# Nanobody swaps against a MazG domain

The target is the NTP pyrophosphohydrolase MazG putative catalytic core domain-containing protein from Nitrospira.

Target sequence: MDANELSVVRGLINEAGRWHRESIAAHERGDDVGFNHAQEMFLRFGERINEMLGMTPPNWDEVVRLSEELSSATPKSL

Starting nanobody, numbered sequentially along the chain: EVQLVESGGGVVQPGGSLRLSCVASRIDVSRNAMAWYRQTPGNQRDWLATIPIFGTKLYADSVKGRFTVSRDNAKNTVYLQMNSLRPEDTALYYCRDKKNGYWGQGTLVTVSS

In silico complex, binder last:
């Protein structure tokens, strides 16, 4: 995987992580619409990540794990 | 139209266990967050547990450590394993499709000596 492909995958993992955290926040405030939207957005980015990383079948737990690693090591700027 | 059918309710002694099932049709439980609620007479439905599409299963404090939500994608079914049951767990139990907001008809759990 070249440097450009790594950059794209990192961006997708950061986006999936943002939607993972948003789904938790929406749950905590009782926002079912926001929760459902965040879950759907995670699926969208997660499917791209699984495809690029060749995860067959899809591995959603790995996507969450990678997003948590990036969030703790190098948070995405706003 | 989404249909949700709960089953597995019954009468059990305090300290006992039950497993509730929620069989879904016209939605895919692997691609939709599902939740369990319960209701006692004269009260609002109380949220108990959510099994999201991904990530951590979520539980109300009142059931954490005693109840476990799970799913079987091959059977399109969500489960609520209830352990260490107490008389205050007596209620009508519902599953809910969080995406569309549909409710099942409920299954009655009675915890009584």
């Amino acid at each position: 995987m070249d440097a450009n492909e790594l950059s794209v995958v990192r961006g997708l993992i950061n986006e999936a992580g943002r939607w993972h955290r948003e789904s938790i926040a929406a749950h905590e405030r009782g926002d079912d619409v926001g929760f459902n939207h965040a879950q759907e957005m995670f699926l969208r980015f997660g499917e791209r990540i699984n495809e690029m990383l060749g995860m067959t079948p899809p591995n959603w737990d790995e996507v969450v794990r990678l997003s948590e690693e990036l969030s703790s090591a190098t948070p995405k700027s706003l | 139209e989404v249909q949700l059918v709960e089953s597995g309710g019954g009468v059990v002694q305090p300290g006992g266990s039950l497993r509730l099932s929620c069989v879904a049709s016209r939605i895919d439980v692997s691609r939709n967050a599902m939740a369990w609620y319960r209701q006692t007479p004269g009260n609002q439905r109380d949220w108990l547990a959510t099994i999201p599409i991904f990530g951590t299963k979520l539980y109300a404090d009142s059931v954490k450590g005693r109840f476990t939500v799970s799913r079987d994608n091959a059977k399109n079914t969500v489960y609520l394993q209830m352990n260490s049951l107490r008389p205050e767990d007596t209620a009508l139990y519902y599953c809910r499709d969080k995406k569309n907001g549909y409710w099942g008809q409920g299954t009655l759990v009675t915890v009584s000596s």

Every structure and binding effect described here was predicted by computation, not measured.

## Trial 1: R96L

Binder R96, in CDR3, formed a salt bridge with target D32. After the swap to leucine, computed binding was about unchanged, and the starting design remained the reference. The variant could not be placed reliably, but the tie suggested that this bridge contributed little.

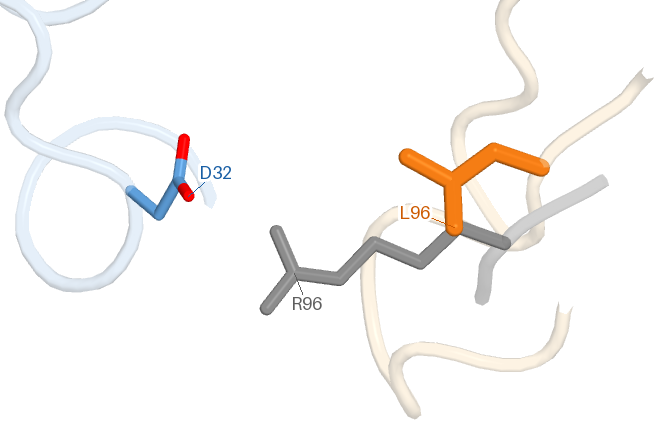
R96L beside target D32, with the old side chain gray, the new one orange and target residues blue. Only one of the repeated predictions is pictured each time, with dashes for its possible hydrogen bonds; the text follows the consensus of the predictions, so the two can differ.

## Trial 2: I53L

Binder I53, in CDR2, packed against target Q39 and hydrogen-bonded to it through the backbone. With leucine, the modelled interface improved, and this design became the reference. Both contacts survived, while binder T50 and T56 gained hydrogen bonds to target H27 and E68, respectively. Moving the side-chain branch away from the backbone may have let the loop settle.

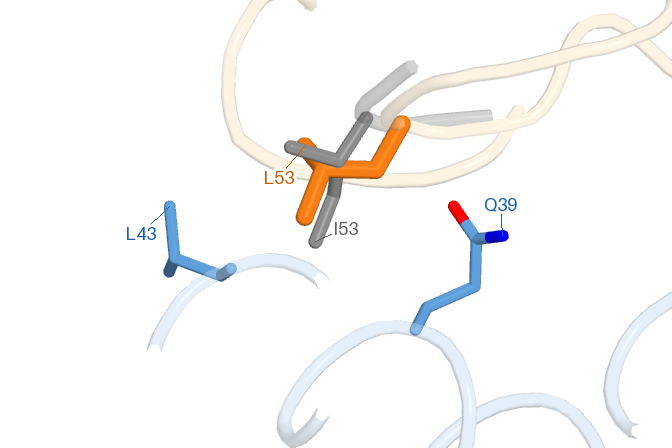
I53L with target Q39 and L43.

## Trial 3: T56P

Binder T56 hydrogen-bonded to target E68 and, through its backbone, to H20. Proline made predicted binding much weaker. No dependable pose emerged, but proline lacks both a hydroxyl and a backbone NH, so lost hydrogen bonding was a plausible cause.

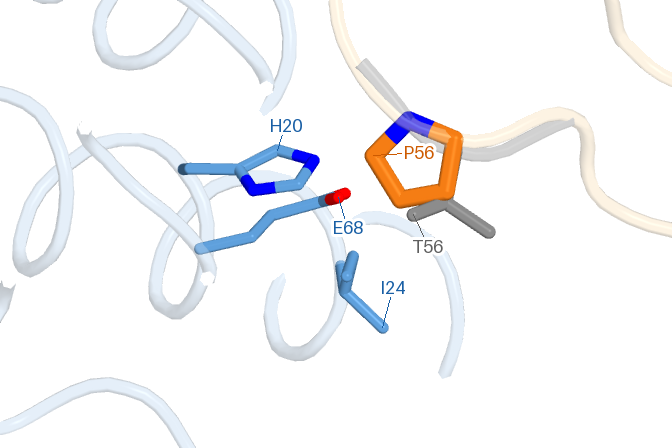
T56P laid onto the earlier pose, with target H20, I24 and E68.

## Trial 4: P52L/L53P

In CDR2, binder P52 rested on target F35, and L53 contacted Q39. With both swaps, predicted affinity decreased sharply, and the binding position became uncertain. Shifting a rigid proline along the loop may have distorted it, though neither swap could be blamed alone.

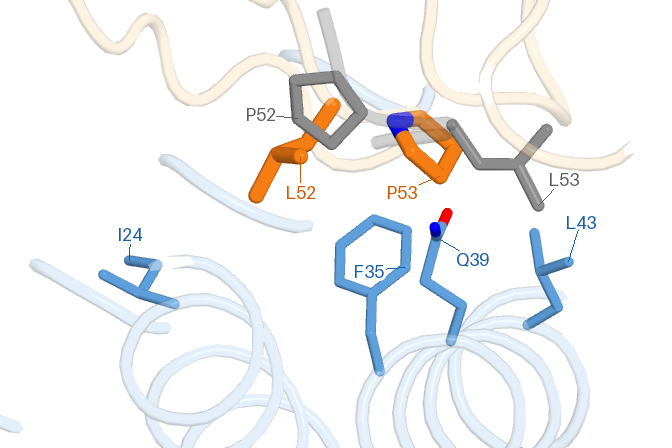
P52L/L53P with target I24, F35, Q39 and L43.

## Trial 5: T50K/T56R

Binder T50 packed against and hydrogen-bonded to target H27, while T56 bonded to H20 and E68. Computed binding went down steeply with the double swap, leaving no trustworthy pose. Long, charged side chains probably fitted poorly at one or both threonine sites.

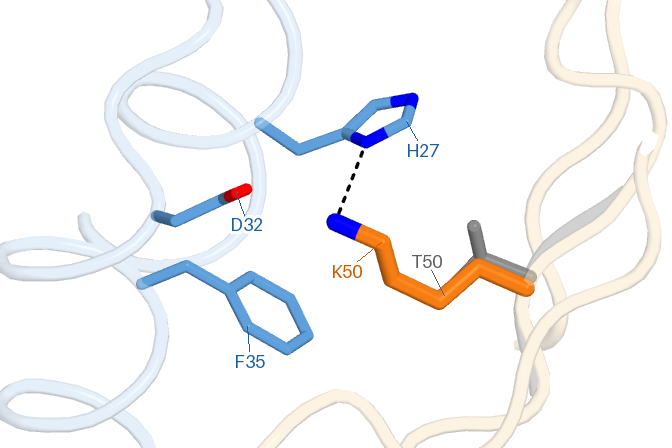
T50K with target H27, D32 and F35.

## Trial 6: L53F

Binder L53 lay against target Q39. With phenylalanine, the modelled interface deteriorated. The backbone bond to Q39 held, but the ring packed against target L43 instead. Binder F54 gained target V64, while binder T56 lost its bond to E68, suggesting that the ring nudged the loop aside.

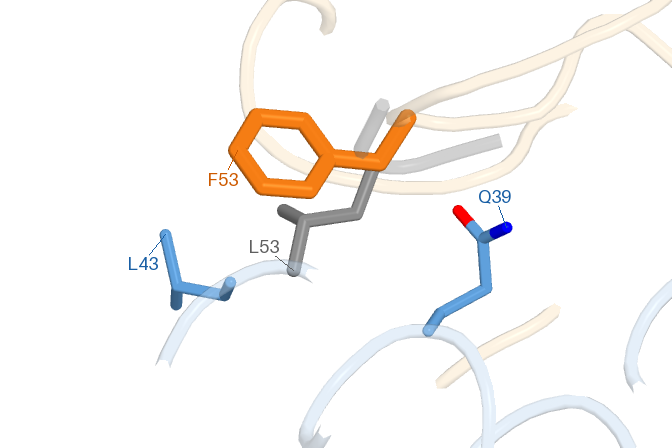
L53F with target Q39 and L43.

## Trial 7: L58Y

Binder L58, in CDR2, touched target I24 and H27. The tyrosine variant was expected to be a weaker binder. Its ring kept both contacts and reached target F35, but binder T50 lost its hold on H27. The added bulk seemed to come at a neighbor's expense.

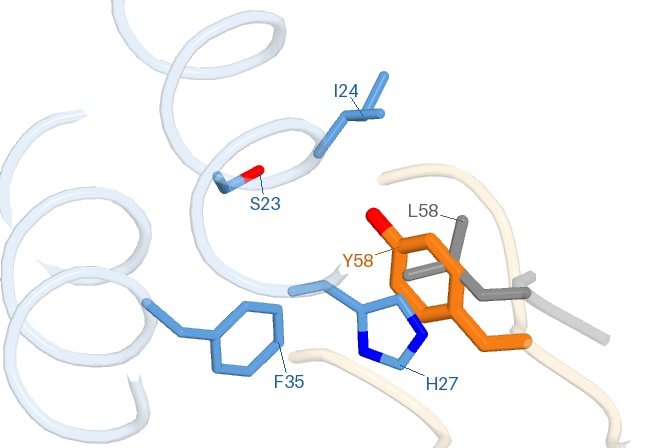
L58Y with target S23, I24, H27 and F35.

## Trial 8: F54G

Binder F54 packed against target F42, L43 and W60, with a backbone hydrogen bond to Q39. On the swap to glycine, predicted affinity increased, giving a new reference.

G54 only grazed the target, and binder T50 and T56 lost their contacts with H27 and E68, respectively. In exchange, binder S30 gained a backbone bond to target W60, and binder R31 packed against L43 and formed a salt bridge with E47. A small, flexible residue may have allowed CDR1 to seat better.

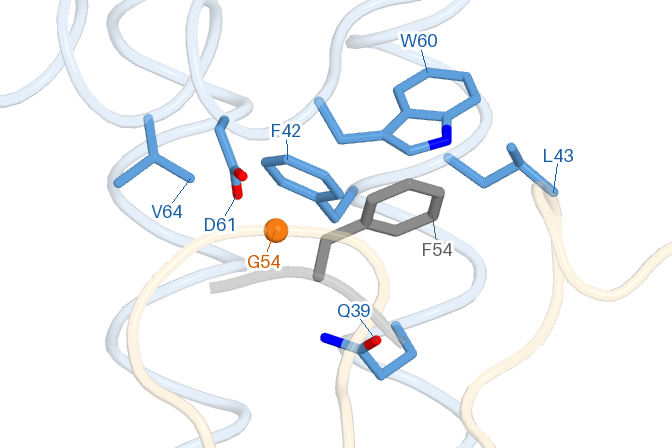
F54G with target Q39, F42, L43, W60, D61 and V64.

## Trial 9: P52L/G55Y

Binder P52 now only brushed target Q39, and G55 made a backbone hydrogen bond to D61. With both swaps, predicted binding was much stronger, and this design became the reference.

L52 packed against target H20, F35 and Q39. Y55 kept the backbone bond, lay across target D61, V64, R65 and E68, and hydrogen-bonded to E68. Binder T50 regained H27, while binder L53 traded packing on W60 for Q39. Both new side chains apparently covered underused surface, though their shares of the gain were not separated.

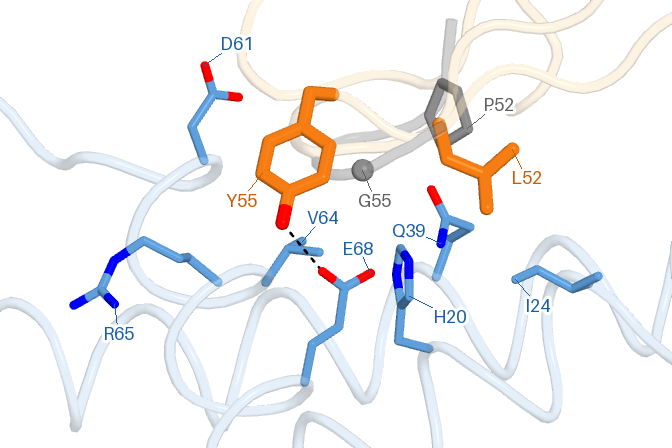
P52L/G55Y with target H20, I24, Q39, D61, V64, R65 and E68.

## Trial 10: T56V

Binder T56 now hydrogen-bonded to target H20 and packed against H20 and I24. With valine, the modelled interface deteriorated greatly. V56 touched H20 and V64 without the hydrogen bond, binder L52 lost H20, and binder Y55 lost packing on R65 and E68. Valine is nearly threonine's shape, so the hydroxyl probably anchored this stretch.

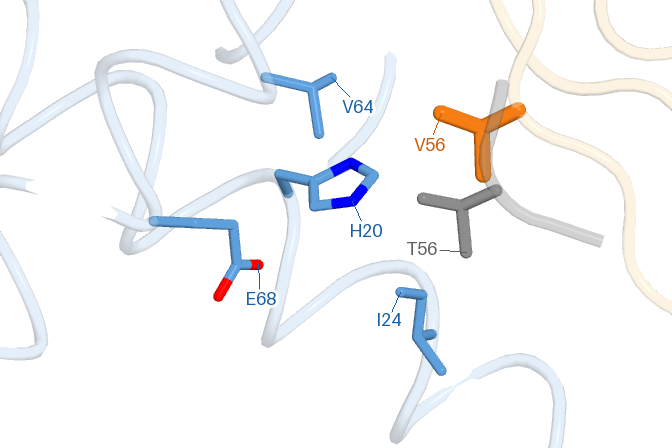
T56V with target H20, I24, V64 and E68.

## Trial 11: L52D

Binder L52 sat among target H20, F35 and Q39. Aspartate sent computed binding far down, and no reliable pose was found. Burying a charge beside F35, in place of hydrophobic packing, was probably costly.

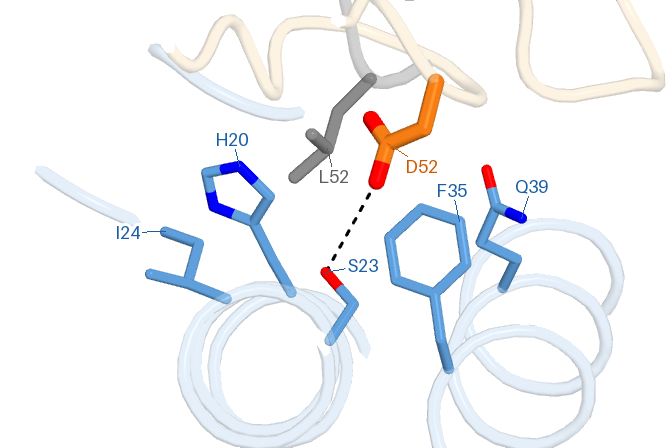
L52D with target H20, S23, I24, F35 and Q39.

## Trial 12: L53F

In this reference, binder L53 packed against target Q39, F42 and L43, with a backbone bond to Q39. Phenylalanine made predicted binding much weaker. The ring touched the same residues, but the backbone bond vanished, as did contacts from binder S30, R31 and L52 to target W60, L43 and Q39, respectively. As in trial 6, the ring seemed too bulky.

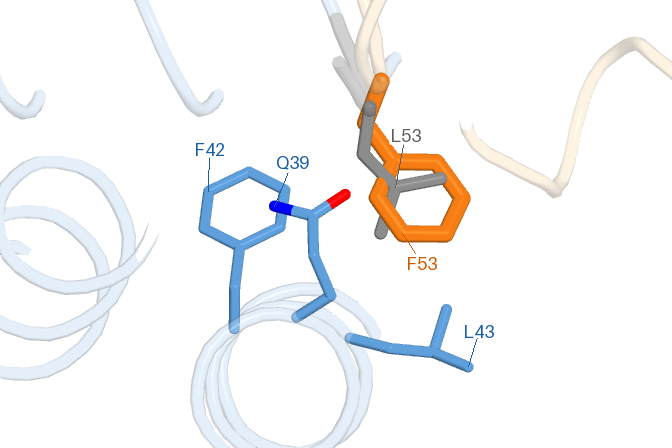
L53F with target Q39, F42 and L43.

## Trial 13: T50S/L52T

Binder T50 held target H27, and L52 contacted H20, F35 and Q39. The double variant was expected to be a far weaker binder, and its pose was unresolved. Both swaps removed nonpolar surface, so either or both may have loosened the packing.

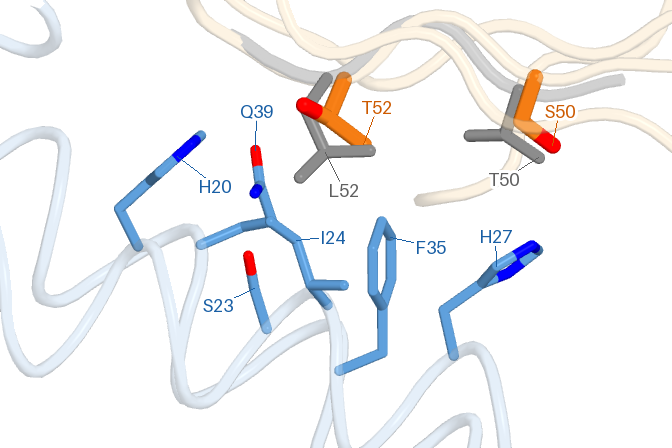
T50S/L52T with target H20, S23, I24, H27, F35 and Q39.

## Trial 14: G54A

Binder G54 lightly touched target W60, D61 and V64. With alanine, predicted affinity decreased. The methyl packed against W60 and V64, and binder L53 gained W60, but binder L52 lost H20 and binder Y55 lost V64 and R65. Together with trial 8, this suggested that the loop fitted best with no side chain here.

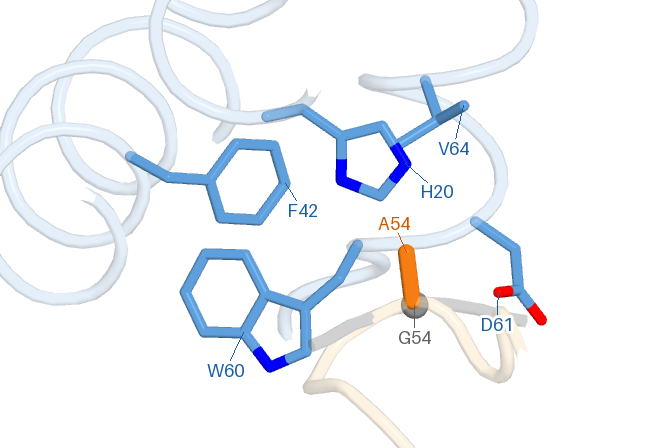
G54A with target H20, F42, W60, D61 and V64.

## Trial 15: Y55N

Binder Y55 spanned target D61, V64, R65 and E68. Computed binding went down with asparagine. N55 kept only the packing and backbone bond to D61, while binder L52 lost H20 and binder T56 lost I24. This single swap supported a role for tyrosine's broad ring and long reach.

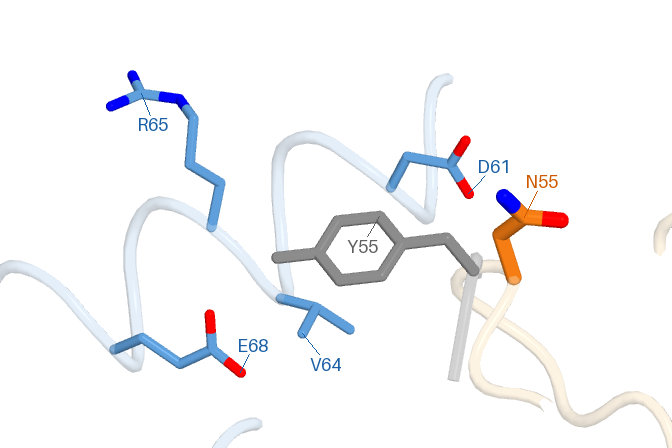
Y55N with target D61, V64, R65 and E68.

## Trial 16: L53E/L58Q

Binder L53 contacted target Q39, F42 and L43, and L58 rested on H27. With both swaps, the modelled interface deteriorated severely. The nanobody took a different pose, with E53 making a backbone bond to target W60 and Q58 finding no lasting partner. Losing one or both hydrophobic contacts probably unsettled the earlier arrangement.

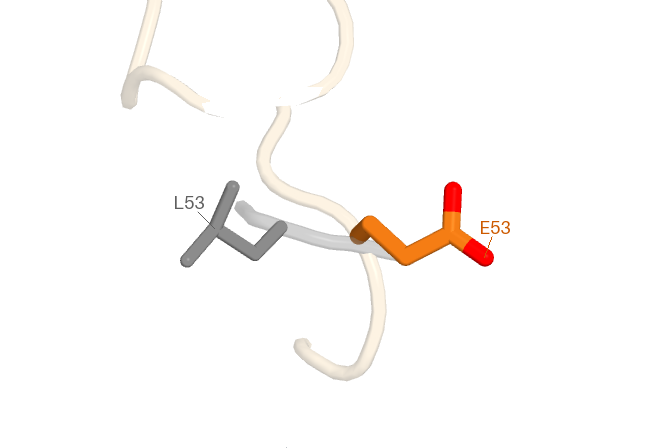
L53E with the old binder laid onto the new pose, where no target residue is close enough to be drawn.

## Trial 17: L58W

Binder L58 leaned on target H27. Predicted binding was far weaker with tryptophan, and the variant could not be positioned with confidence. Like tyrosine earlier, the ring was probably too large for this site.

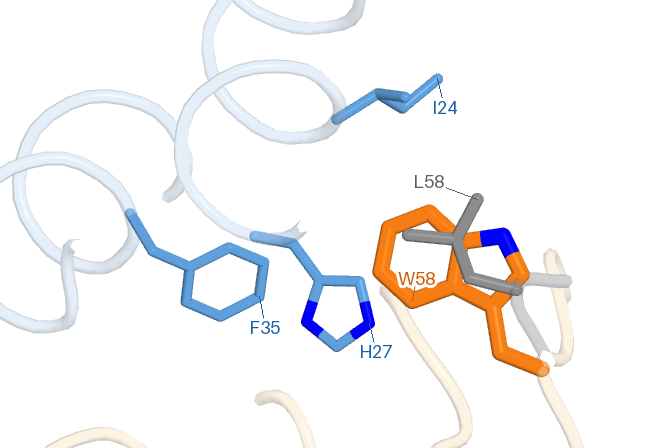
L58W with target I24, H27 and F35.

## Trial 18: A33S

Binder A33, in CDR1, packed against target F35. The swap to serine decreased predicted affinity. S33 kept that contact and added a hydrogen bond to target Q39, while binder L52 lost H20. The new bond may not have repaid the cost of burying a hydroxyl.

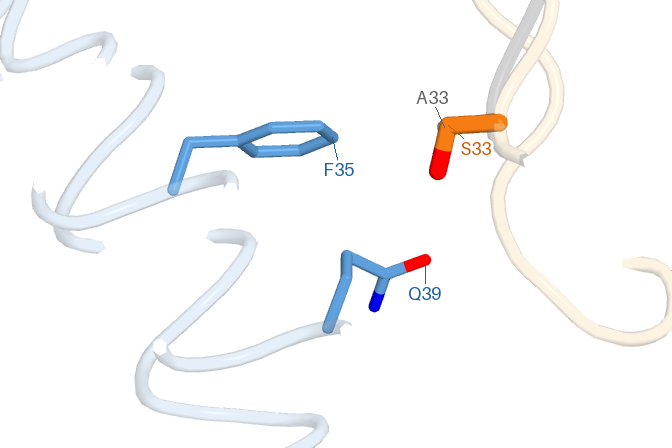
A33S with target F35 and Q39.

## Trial 19: L52E/L53M

Binder L52 and L53 together covered target H20, F35, Q39, F42 and L43. With both swapped, computed binding went down heavily, and no convincing pose remained. A buried charge at position 52 would fit the L52D result, but methionine's effect was not isolated.

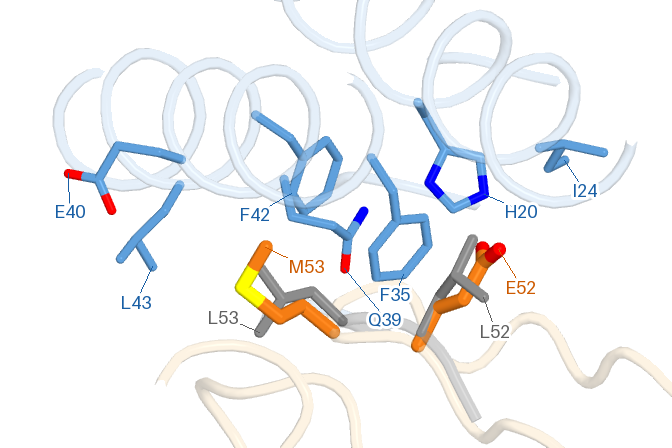
L52E/L53M laid onto the earlier pose, with target H20, I24, F35, Q39, E40, F42 and L43.

## The final design

The best design came from trial 9 and carried P52L/I53L/F54G/G55Y, all in CDR2. Its interface was modelled with confidence, and its predicted binding was much stronger than that of the starting nanobody.

Final sequence: EVQLVESGGGVVQPGGSLRLSCVASRIDVSRNAMAWYRQTPGNQRDWLATILLGYTKLYADSVKGRFTVSRDNAKNTVYLQMNSLRPEDTALYYCRDKKNGYWGQGTLVTVSS

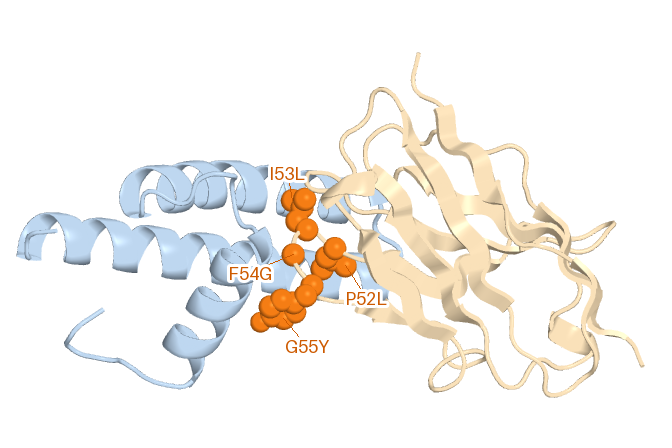
The whole final complex, with the target pale blue, the binder pale orange and side chains that differ from the start as orange spheres.

## What this target wants from a binder

The predictions favored a CDR2 fitted closely to the target's helices. They preferred leucines at binder positions 52 and 53, covering target H20, F35, Q39, F42 and L43, then glycine at 54 and a tyrosine at 55 reaching from target D61 to E68. Threonine's hydroxyl was favored at 56, beside target H20. Binder T50, L58 and framework W47 gathered around target H27, and binder A33 rested on F35.

Binder R31, K98 and K99 formed salt bridges with target E47, D32 and E40, respectively, and binder S30 bonded to W60 through its backbone, although none of these four positions was varied.

The predictions disfavored aromatic rings at binder positions 53 and 58, negative charge at 52, a side chain at 54, and hydroxyl loss at 56 or gain at 33. A swap that added contacts still tended to lower predicted affinity when its neighbors lost theirs.